Substitutions in a nanobody against a Marinicella Fis-like protein

The target is a putative Fis-like DNA-binding protein from Marinicella: MSANQPNQKAFTRDSVRRYLESLNGHKANQLYDLVIEETERGMILEVLKWCKGNRSNAADILGITRTTLRNKMNKLKIS

The starting nanobody, numbered sequentially along its chain and not by an antibody scheme, is: QVQLQESGGGLVQAGGSLRLSCAASGNDYSEVSMGWYRQAPGKEREFVAAILYSGSTNYADSVKGRFTISRDNAKNTVYLQMNSLKPEDTAVYYCASLLYGYWGQGTQVTVSS

Predicted complex (target, then binder):
């Protein structure tokens, strides 16, 4: 097995560590939202691209309701 | 692959204001959560402010109430409005991605008394 295989968990851990180190003693109070919003935005954008913007199909693929997808898109500034 | 370019630094008198801009360009990561950091001579770099892509913000205690971070997603640009500037705000200011390790070159801000 290649040691260079993509690893989403390892990437996330590295990103979190870099962020915490960059705060240099400032209290972290947005970490959950920072990581989750970045991940959700990427996932939703790619599924929407796959579905050519069809939100009903995207919601089906994501396994969430259309209302939930709409609310996430609004919060994440996805139009 | 992401390029960050700061602008808006300069010399300003205490009590004055400056607005820094950070334009992001490049593939795939131009619309990510961003932050401002600063480094004064002889000191470690410190966190100043962050803005998530969704608009949520966070500030270091030393700048709360004086600095405002904002973003214009249509222009892929993040701003730092700095009001009521003090000599201790003198530093090189850097914009950076919060999760991806991309940094700008920095822009000098000098606050004279």
């Amino acid at each position: 097995m290649s040691a260079n295989q993509p690893n989403q968990k390892a990437f996330t851990r590295d990103s979190v560590r870099r962020y915490l180190e960059s705060l240099n003693g400032h209290k972290a109070n947005q970490l959950y939202d920072l990581v989750i919003e970045e991940t959700e935005r990427g996932m939703i954008l790619e599924v929407l691209k796959w579905c050519k913007g069809n939100r009903s199909n995207a919601a089906d693929i994501l396994g969430i309701t259309r209302t939930t997808l709409r609310n996430k898109m609004n919060k994440l500034k996805i139009s | 692959q992401v390029q960050l370019q700061e602008s808006g630094g300069g010399l300003v008198q205490a009590g004055g204001s400056l607005r820094l801009s950070c334009a992001a360009s490049g593939n795939d990561y131009s619309e990510v959560s961003m932050g401002w950091y600063r480094q004064a001579p002889g000191k470690e770099r410190e966190f100043v402010a962050a803005i998530l892509y969704s608009g949520s913000t966070n500030y270091a205690d030393s700048v709360k109430g004086r600095f405002t971070i904002s973003r214009d997603n249509a222009k892929n640009t993040v701003y730092l409005q700095m009001n009521s500037l003090k000599p201790e705000d003198t530093a090189v200011y850097y914009c950076a991605s919060l999760l991806y390790g991309y940094w700008g070159q920095g822009t000098q801000v000098t606050v004279s008394s």

The site is largely helical, with a loop around target Asn24 to Gln30. It offers nonpolar side chains, including Phe11, Tyr19, Leu34 and Val35, alongside the charged Asp33, Glu37, Glu38 and Arg41. The binder's CDR3 lies against the nonpolar group, CDR2 stretches from the loop to target Arg41, CDR1 also reaches that arginine, and the framework meets the target around Ser22 to His26. All structures and outcomes here come from computation, with nothing measured experimentally. Substitutions always refer to the binder, and each variant is compared with the working design, the best one so far.

What does Ser33Arg + Ser54Thr + Asn58Lys + Leu98Tyr, spanning all three CDRs, do to the starting design?

It is predicted to be strongly deleterious. Originally, binder Ser54 hydrogen-bonds to target Glu37, Asn58 to target His26 and Asn29, and Leu98 rests on target Tyr19 and Leu34. Larger side chains may disturb this fit, but the variant cannot be placed reliably, and no single substitution can be blamed.

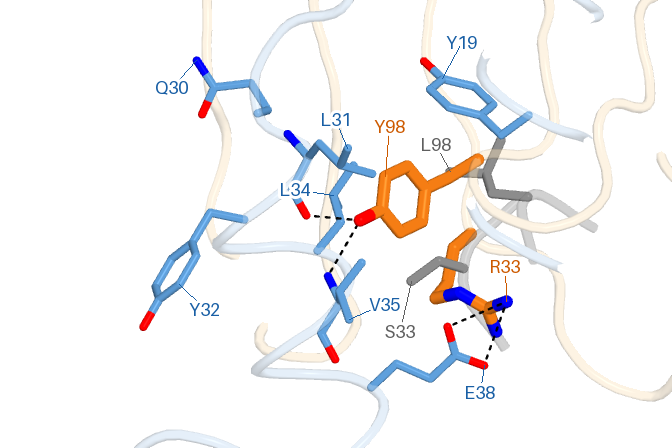
Leu98Tyr and Ser33Arg are shown near target Tyr19, Leu34 and Glu38, with old side chains gray, new ones orange and target residues blue. Throughout, dashed lines are the polar contacts of just the one model drawn; the description keeps to bonds found in a majority of the models.

How does Leu52Arg + Tyr53Phe + Asn58Thr + Tyr100Trp fare in CDR2 and CDR3?

This combination is predicted to be deleterious. It puts a charge where binder Leu52 lies against target Gln30, Asp33 and Leu34, and replaces the two tyrosines that hydrogen-bond to target Arg41 and Glu38. Either change could be costly, though the new binding geometry is too uncertain to tell.

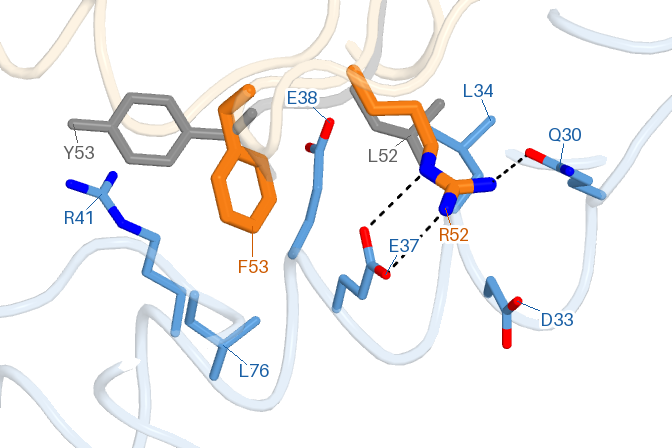
Tyr53Phe and Leu52Arg appear with target Asp33, Leu34, Glu37 and Arg41.

What follows from Asn58Ile in CDR2 + Tyr100Asp in CDR3?

A strongly deleterious effect is predicted. Isoleucine cannot make side-chain hydrogen bonds to the target loop. Aspartate removes the ring that covers target Phe11 and brings a negative charge toward target Glu38. Both explanations are inferences, since there is no dependable model of this complex.

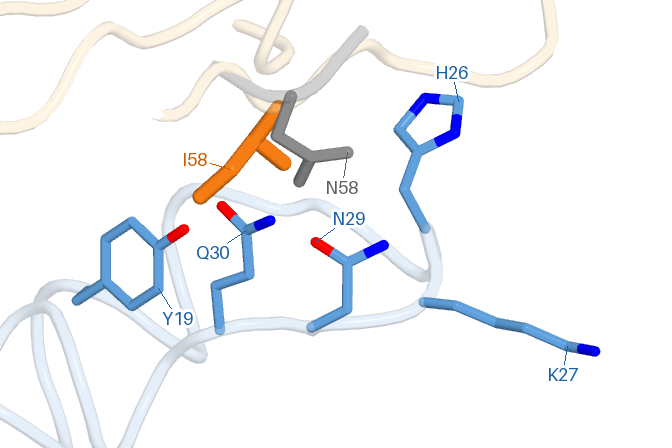
Asn58Ile is drawn beside target His26, Asn29 and Gln30.

What is the effect of Asn58Gly + Leu99Met in the same two loops?

The pair is predicted to be deleterious. Glycine leaves no side chain to engage target His26, while flexible methionine replaces a leucine nestled among target Ser15, Leu34, Val35 and Glu38. Both patches may loosen, but the resulting contacts are unresolved.

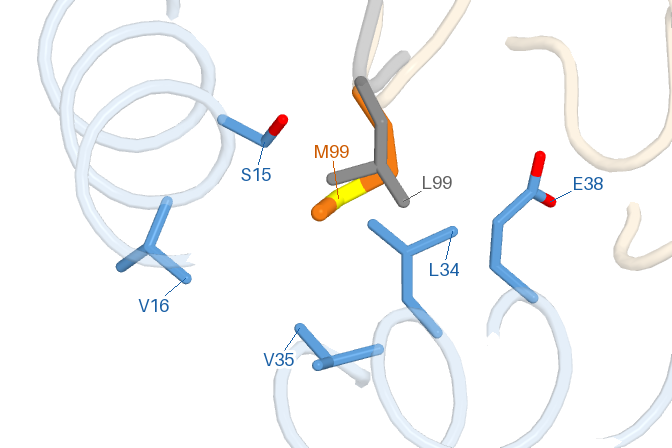
Leu99Met is shown among target Ser15, Leu34, Val35 and Glu38.

How does CDR3 respond to Leu99Ile + Tyr100Asp?

The predicted effect is deleterious. Isoleucine branches closer to the backbone than leucine and may fit differently against target Leu34 and Val35. Aspartate again replaces the ring next to target Phe11 and Glu38. No trustworthy pose emerges, and the two effects cannot be separated.

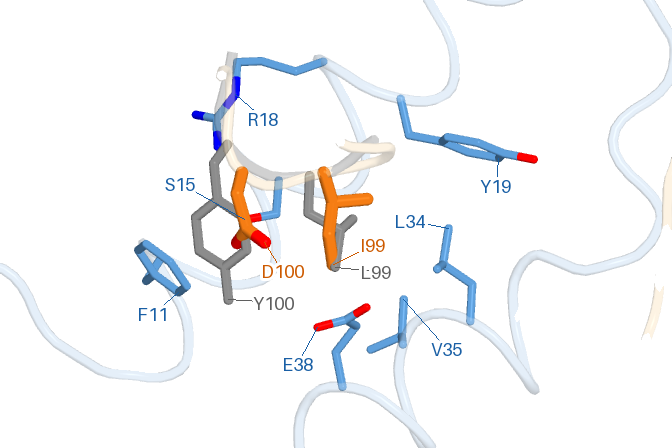
Leu99Ile and Tyr100Asp appear with target Phe11, Ser15, Val35 and Glu38.

What does Thr57His do in CDR2?

It is predicted to be neutral, and threonine stays. Both residues hydrogen-bond to target Gln30 through the backbone, which probably explains why exchanging the side chain matters little.

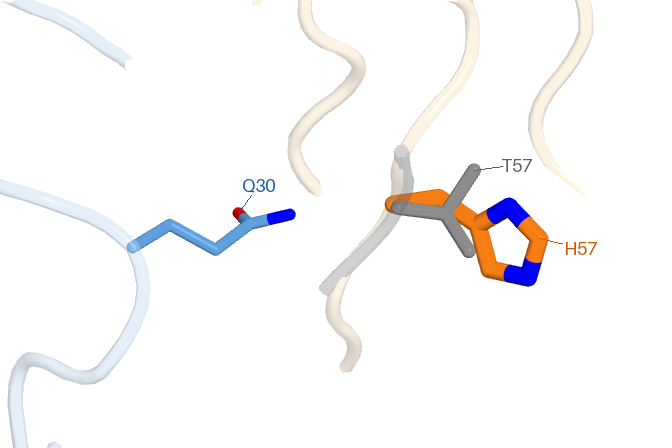
Thr57His is drawn next to target Gln30.

What happens with Ser33Phe in CDR1 + Ser56Gln in CDR2?

Together they are predicted to be deleterious. Binder Ser33 only grazes target Leu34, as Ser56 does target Gln30. Light contact need not mean there is room for a larger residue, although crowding remains a guess without a reliable structure.

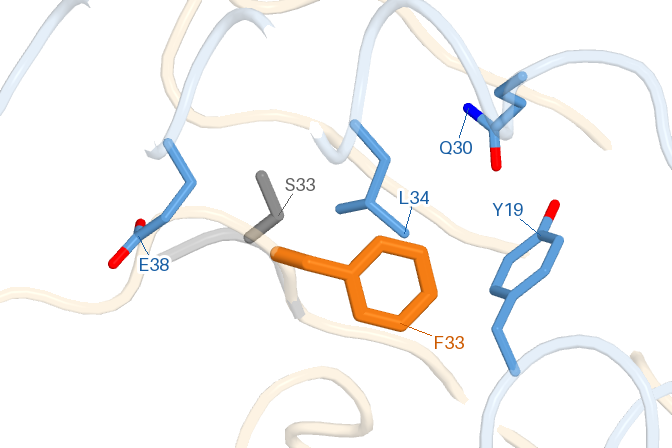
Ser33Phe is shown with target Tyr19, Gln30, Leu34 and Glu38.

How does Ser54Trp + Thr57Gln + Asn58Arg + Gly101Leu, mostly in CDR2, compare?

This variant is predicted to be strongly deleterious. Every position grows, including binder Ser54 and Asn58, whose short side chains suit hydrogen bonds to target Glu37 and the target loop, respectively. Added bulk is a plausible cause, but how the variant would sit is unclear.

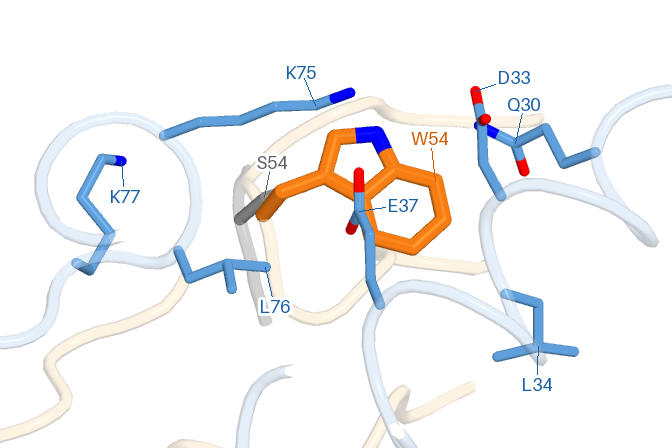
Ser54Trp, with the variant overlaid on the earlier design's pose, is shown near target Asp33, Glu37 and Lys75 to Lys77.

What comes of Asp28Glu + Glu31Arg + Val32Ile + Met34Leu, all in CDR1?

The set is predicted to be beneficial, and all four enter the working design. Binder Glu31 had a salt bridge with target Arg41, whereas Arg31 makes a backbone hydrogen bond to it. Position 32 still only brushes target Glu38, and positions 28 and 34 have no lasting contact before or after. These contacts do not explain the gain, which might come from a change in loop shape.

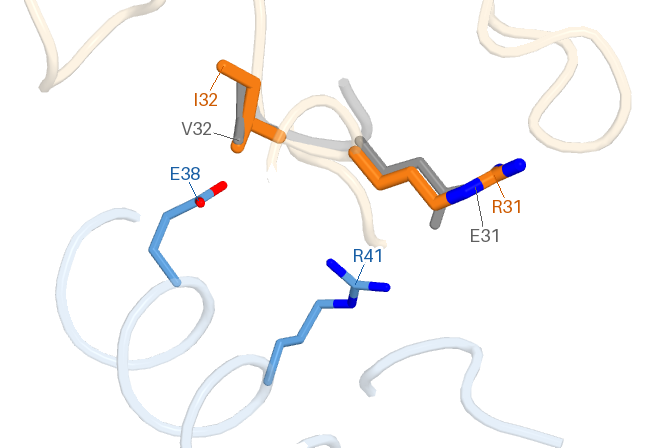
Glu31Arg and Val32Ile appear beside target Glu38 and Arg41.

What does Tyr29Asp do in this revised CDR1?

It is predicted to be beneficial and is carried forward. Neither residue at position 29 holds a steady contact with the target, but neighboring binder Glu28 now forms a salt bridge with target Arg41 and leans on target Leu45. The benefit therefore seems indirect, perhaps arising as the loop settles differently.

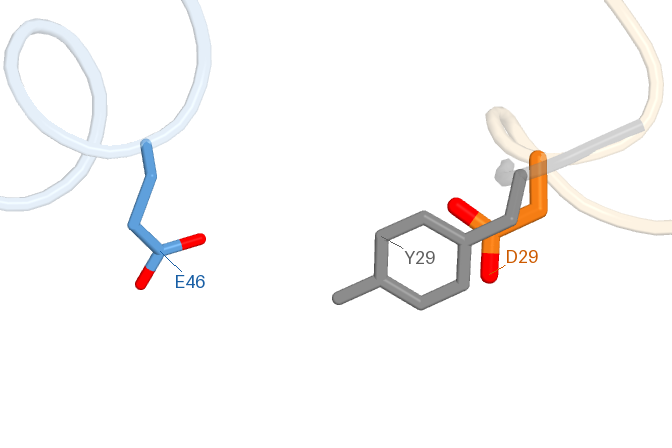
Tyr29Asp is drawn with target Glu46.

How does Tyr53Arg in CDR2 affect the design?

The substitution is predicted to be strongly deleterious. Tyrosine lies against target Arg41 and Lys77. Arginine gains a salt bridge with target Glu38 but puts its positive charge close to target Arg41, as binder Arg31 now does too. Binder Asp29 takes over the salt bridge to that residue, while Glu28 loses its contacts. Repulsion and rearrangement appear to outweigh the new charge pairs.

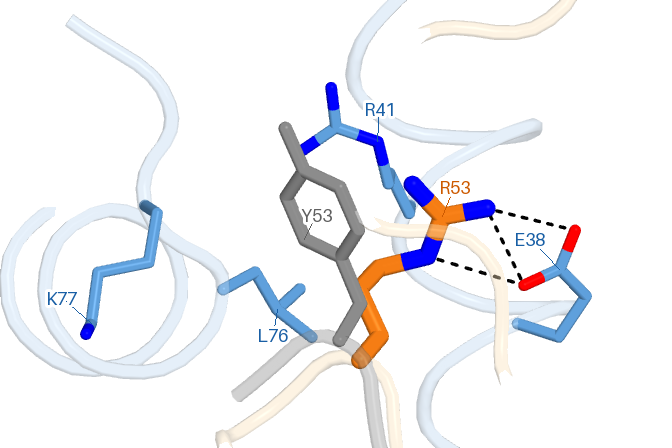
Tyr53Arg is shown among target Glu38, Arg41, Leu76 and Lys77.

What is the result of Asn58Asp + Tyr59Lys at the end of CDR2?

A beneficial effect is predicted, so both join the working design. Binder Asp58 keeps the hydrogen bond to target His26 and adds close contact with His26 and Gln30, and binder Leu52 regains its packing against target Gln30. Lys59 loses the backbone hydrogen bond that tyrosine made to target His26. Aspartate may suit this loop because it keeps asparagine's size and accepts hydrogen bonds, but neither substitution is tested alone.

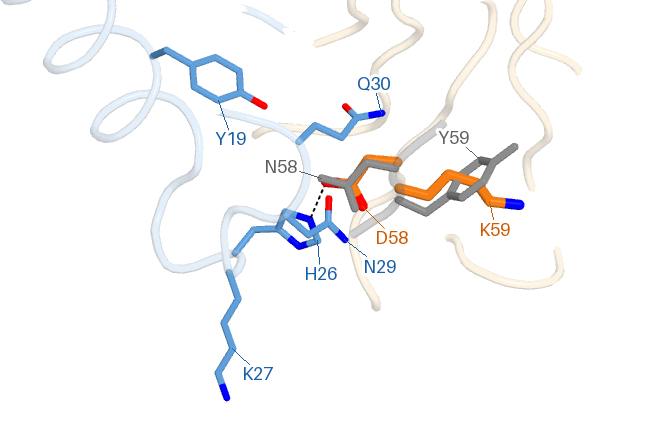
Asn58Asp and Tyr59Lys appear with target His26, Lys27, Asn29 and Gln30.

What happens with Glu28Gln in CDR1 + Asp58Leu in CDR2?

This pair is predicted to be strongly deleterious. Uncharged Gln28 loses both target Arg41 and Leu45, while Leu58 gives up the hydrogen bond to target His26 and merely skims the loop. The hydrogen bonds that binder Ser33 by now makes to target Glu38 also disappear. Polar contacts are thus lost across the site, and new ones to target Asn24 and His26 apparently do not compensate.

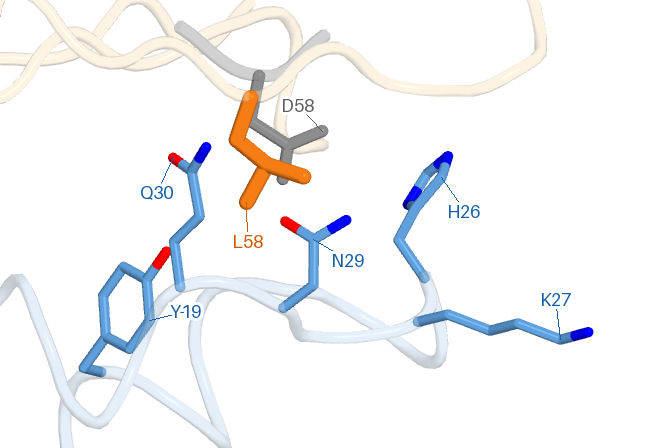
Asp58Leu is drawn near target Tyr19, His26, Asn29 and Gln30.

How does Tyr53Glu fare in CDR2?

It is predicted to be deleterious. Glutamate forms a salt bridge with target Arg41 but sits near the like-charged target Glu38 and no longer touches target Lys77. Binder Glu28 again loses its contacts. With opposite target charges flanking position 53, either charge meets a repelling neighbor, which suggests why uncharged tyrosine does better than both arginine and glutamate.

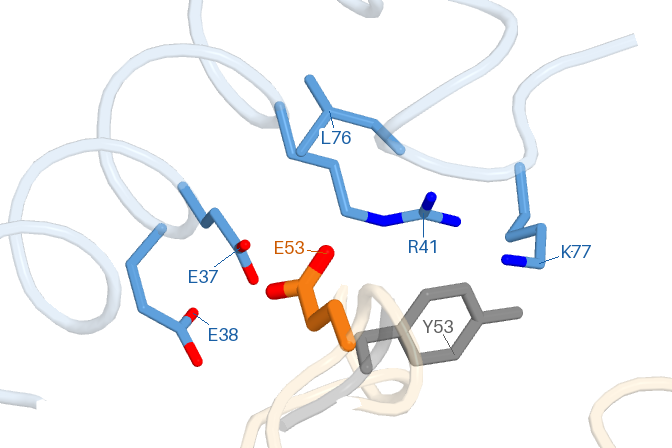
Tyr53Glu is shown with target Glu37, Glu38, Arg41 and Lys77.

What does Arg31Tyr + Leu52Phe + Ser56Asn + Tyr100Arg do across the three CDRs?

The combination is predicted to be deleterious. Binder Tyr31 settles against target Arg41 and Lys77, and Arg100 pairs with target Glu38 but leaves target Phe11. Phe52 lacks leucine's contact with target Asp33, and Asn56 loses the backbone hydrogen bond that Ser56 now makes to target Gln30. Binder Asp29 also replaces Glu28 at target Arg41 and Leu45. The cost cannot be assigned to any one exchange.

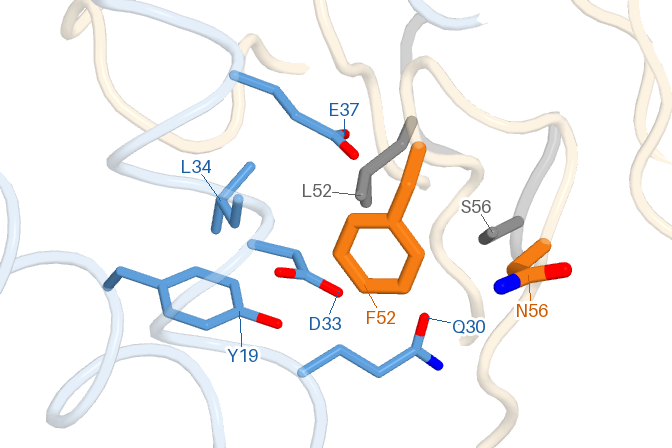
Leu52Phe and Ser56Asn appear beside target Gln30, Asp33, Leu34 and Glu37.

What is the effect of Arg31Lys in CDR1?

The change is predicted to be neutral, so arginine remains. Lysine preserves both the charge and the backbone hydrogen bond to target Arg41, which probably makes the two interchangeable. A backbone bond from framework Arg45 to target Asn24 reappears without evident benefit.

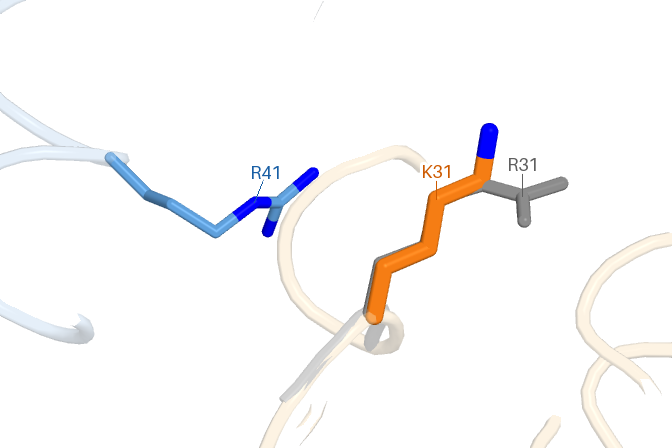
Arg31Lys is drawn next to target Arg41.

What follows from Ser33Arg in CDR1 + Tyr53Ala in CDR2?

The two are predicted to be strongly deleterious. Binder Arg33 reaches target Leu34 but forfeits serine's hydrogen bonds to target Glu38 and brings positive charge near target Arg41. Ala53 contacts target Glu37 and Leu76 in place of Arg41 and Lys77, and binder Glu28 loses its salt bridge. Together, these changes seem to disrupt the network around target Glu38 and Arg41.

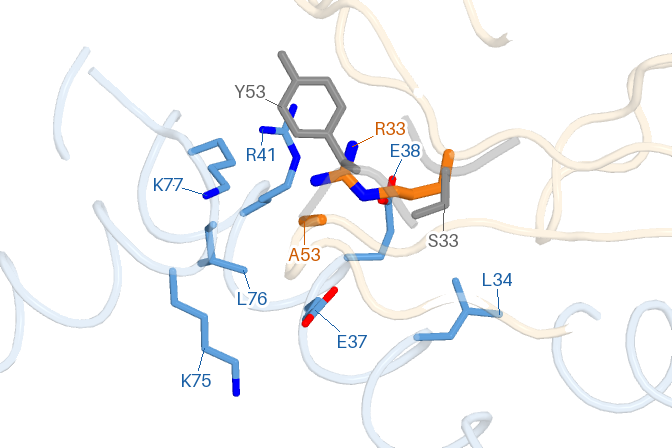
Tyr53Ala and Ser33Arg are shown with target Leu34, Glu37, Glu38, Arg41 and Leu76.

How does Ile32Asn + Ser56Arg + Leu98Ile + Tyr100Phe, involving every CDR, compare?

A strongly deleterious outcome is predicted. Binder Arg56 trades a backbone bond to target Gln30 for a salt bridge with target Asp33, and Ile98 shifts from target Leu34 toward Arg18 and Ser22. Phe100 keeps the ring contacts but has no hydroxyl to bond with target Glu38. Position 32 stays peripheral, though nearby Glu28 leaves target Leu45 and Arg31 loses its bond to target Arg41. Several modest losses may add up.

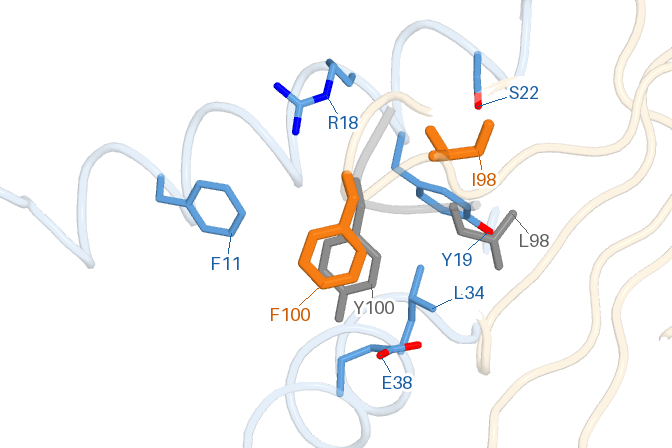
Leu98Ile and Tyr100Phe appear among target Phe11, Arg18, Tyr19, Leu34 and Glu38.

What does Ser33Asn do in CDR1?

It is predicted to be strongly deleterious. The local contacts do not show why, since asparagine retains the hydrogen bonding to target Glu38 and adds packing against target Leu34 and Glu38. Elsewhere, however, binder Glu28 lets go of target Arg41 and Leu45, and binder Arg31 loses its backbone bond. Even a slightly larger side chain here may displace CDR1.

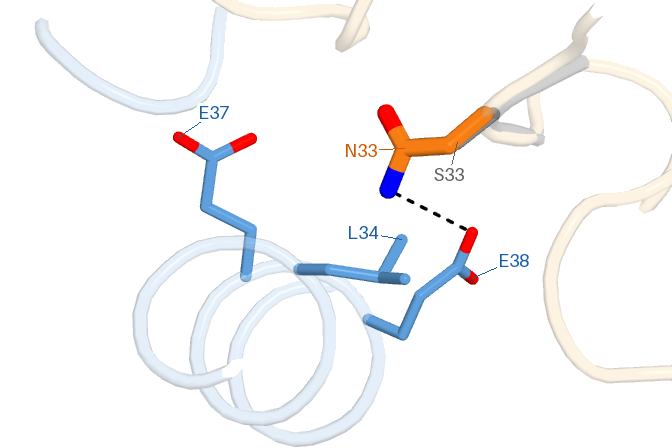
Ser33Asn is drawn with target Leu34, Glu37 and Glu38.

The best design overall carries Asp28Glu + Tyr29Asp + Glu31Arg + Val32Ile + Met34Leu + Asn58Asp + Tyr59Lys. Together these are predicted to be strongly beneficial relative to the start, and the interface is modelled with confidence. Its sequence is: QVQLQESGGGLVQAGGSLRLSCAASGNEDSRISLGWYRQAPGKEREFVAAILYSGSTDKADSVKGRFTISRDNAKNTVYLQMNSLKPEDTAVYYCASLLYGYWGQGTQVTVSS

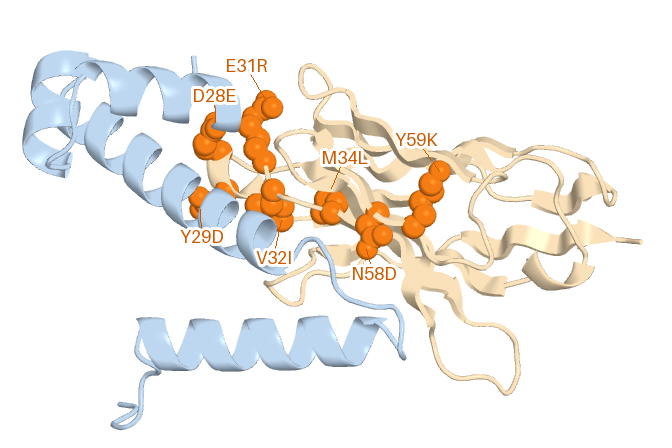
The whole final complex is shown with the target pale blue, the binder pale orange and the side chains that differ from the start as orange spheres.

For this target, the predictions favor keeping a nonpolar CDR3 patch: binder Leu98 and Leu99 against target Tyr19, Leu34 and Val35, with Tyr100 offering a ring to target Phe11 and a hydroxyl to target Glu38. Framework Tyr37 and Phe47, never varied here, cover target Ser22, Leu23 and His26. In CDR2, the favored arrangement has Leu52 on target Leu34, Ser54 bonded to target Glu37, uncharged Tyr53 against target Arg41 and Lys77, and a short hydrogen-bonding residue at 58 for target His26, best seen as aspartate alongside Lys59. In CDR1, it has a small Ser33 at target Glu38 and an acidic Glu28, apparently helped by Asp29, at target Arg41 and Leu45.

Binder positions 31 and 57 bond through the backbone and tolerate lysine and histidine, respectively. The predictions disfavor either charge at 53 and added bulk at 33. Less certainly, because the substitutions come in combinations, they also disfavor nonpolar or long basic residues at 58 and replacing Tyr100. A new salt bridge or extra packing is not expected to help if it comes at the cost of CDR1's existing hold on target Arg41.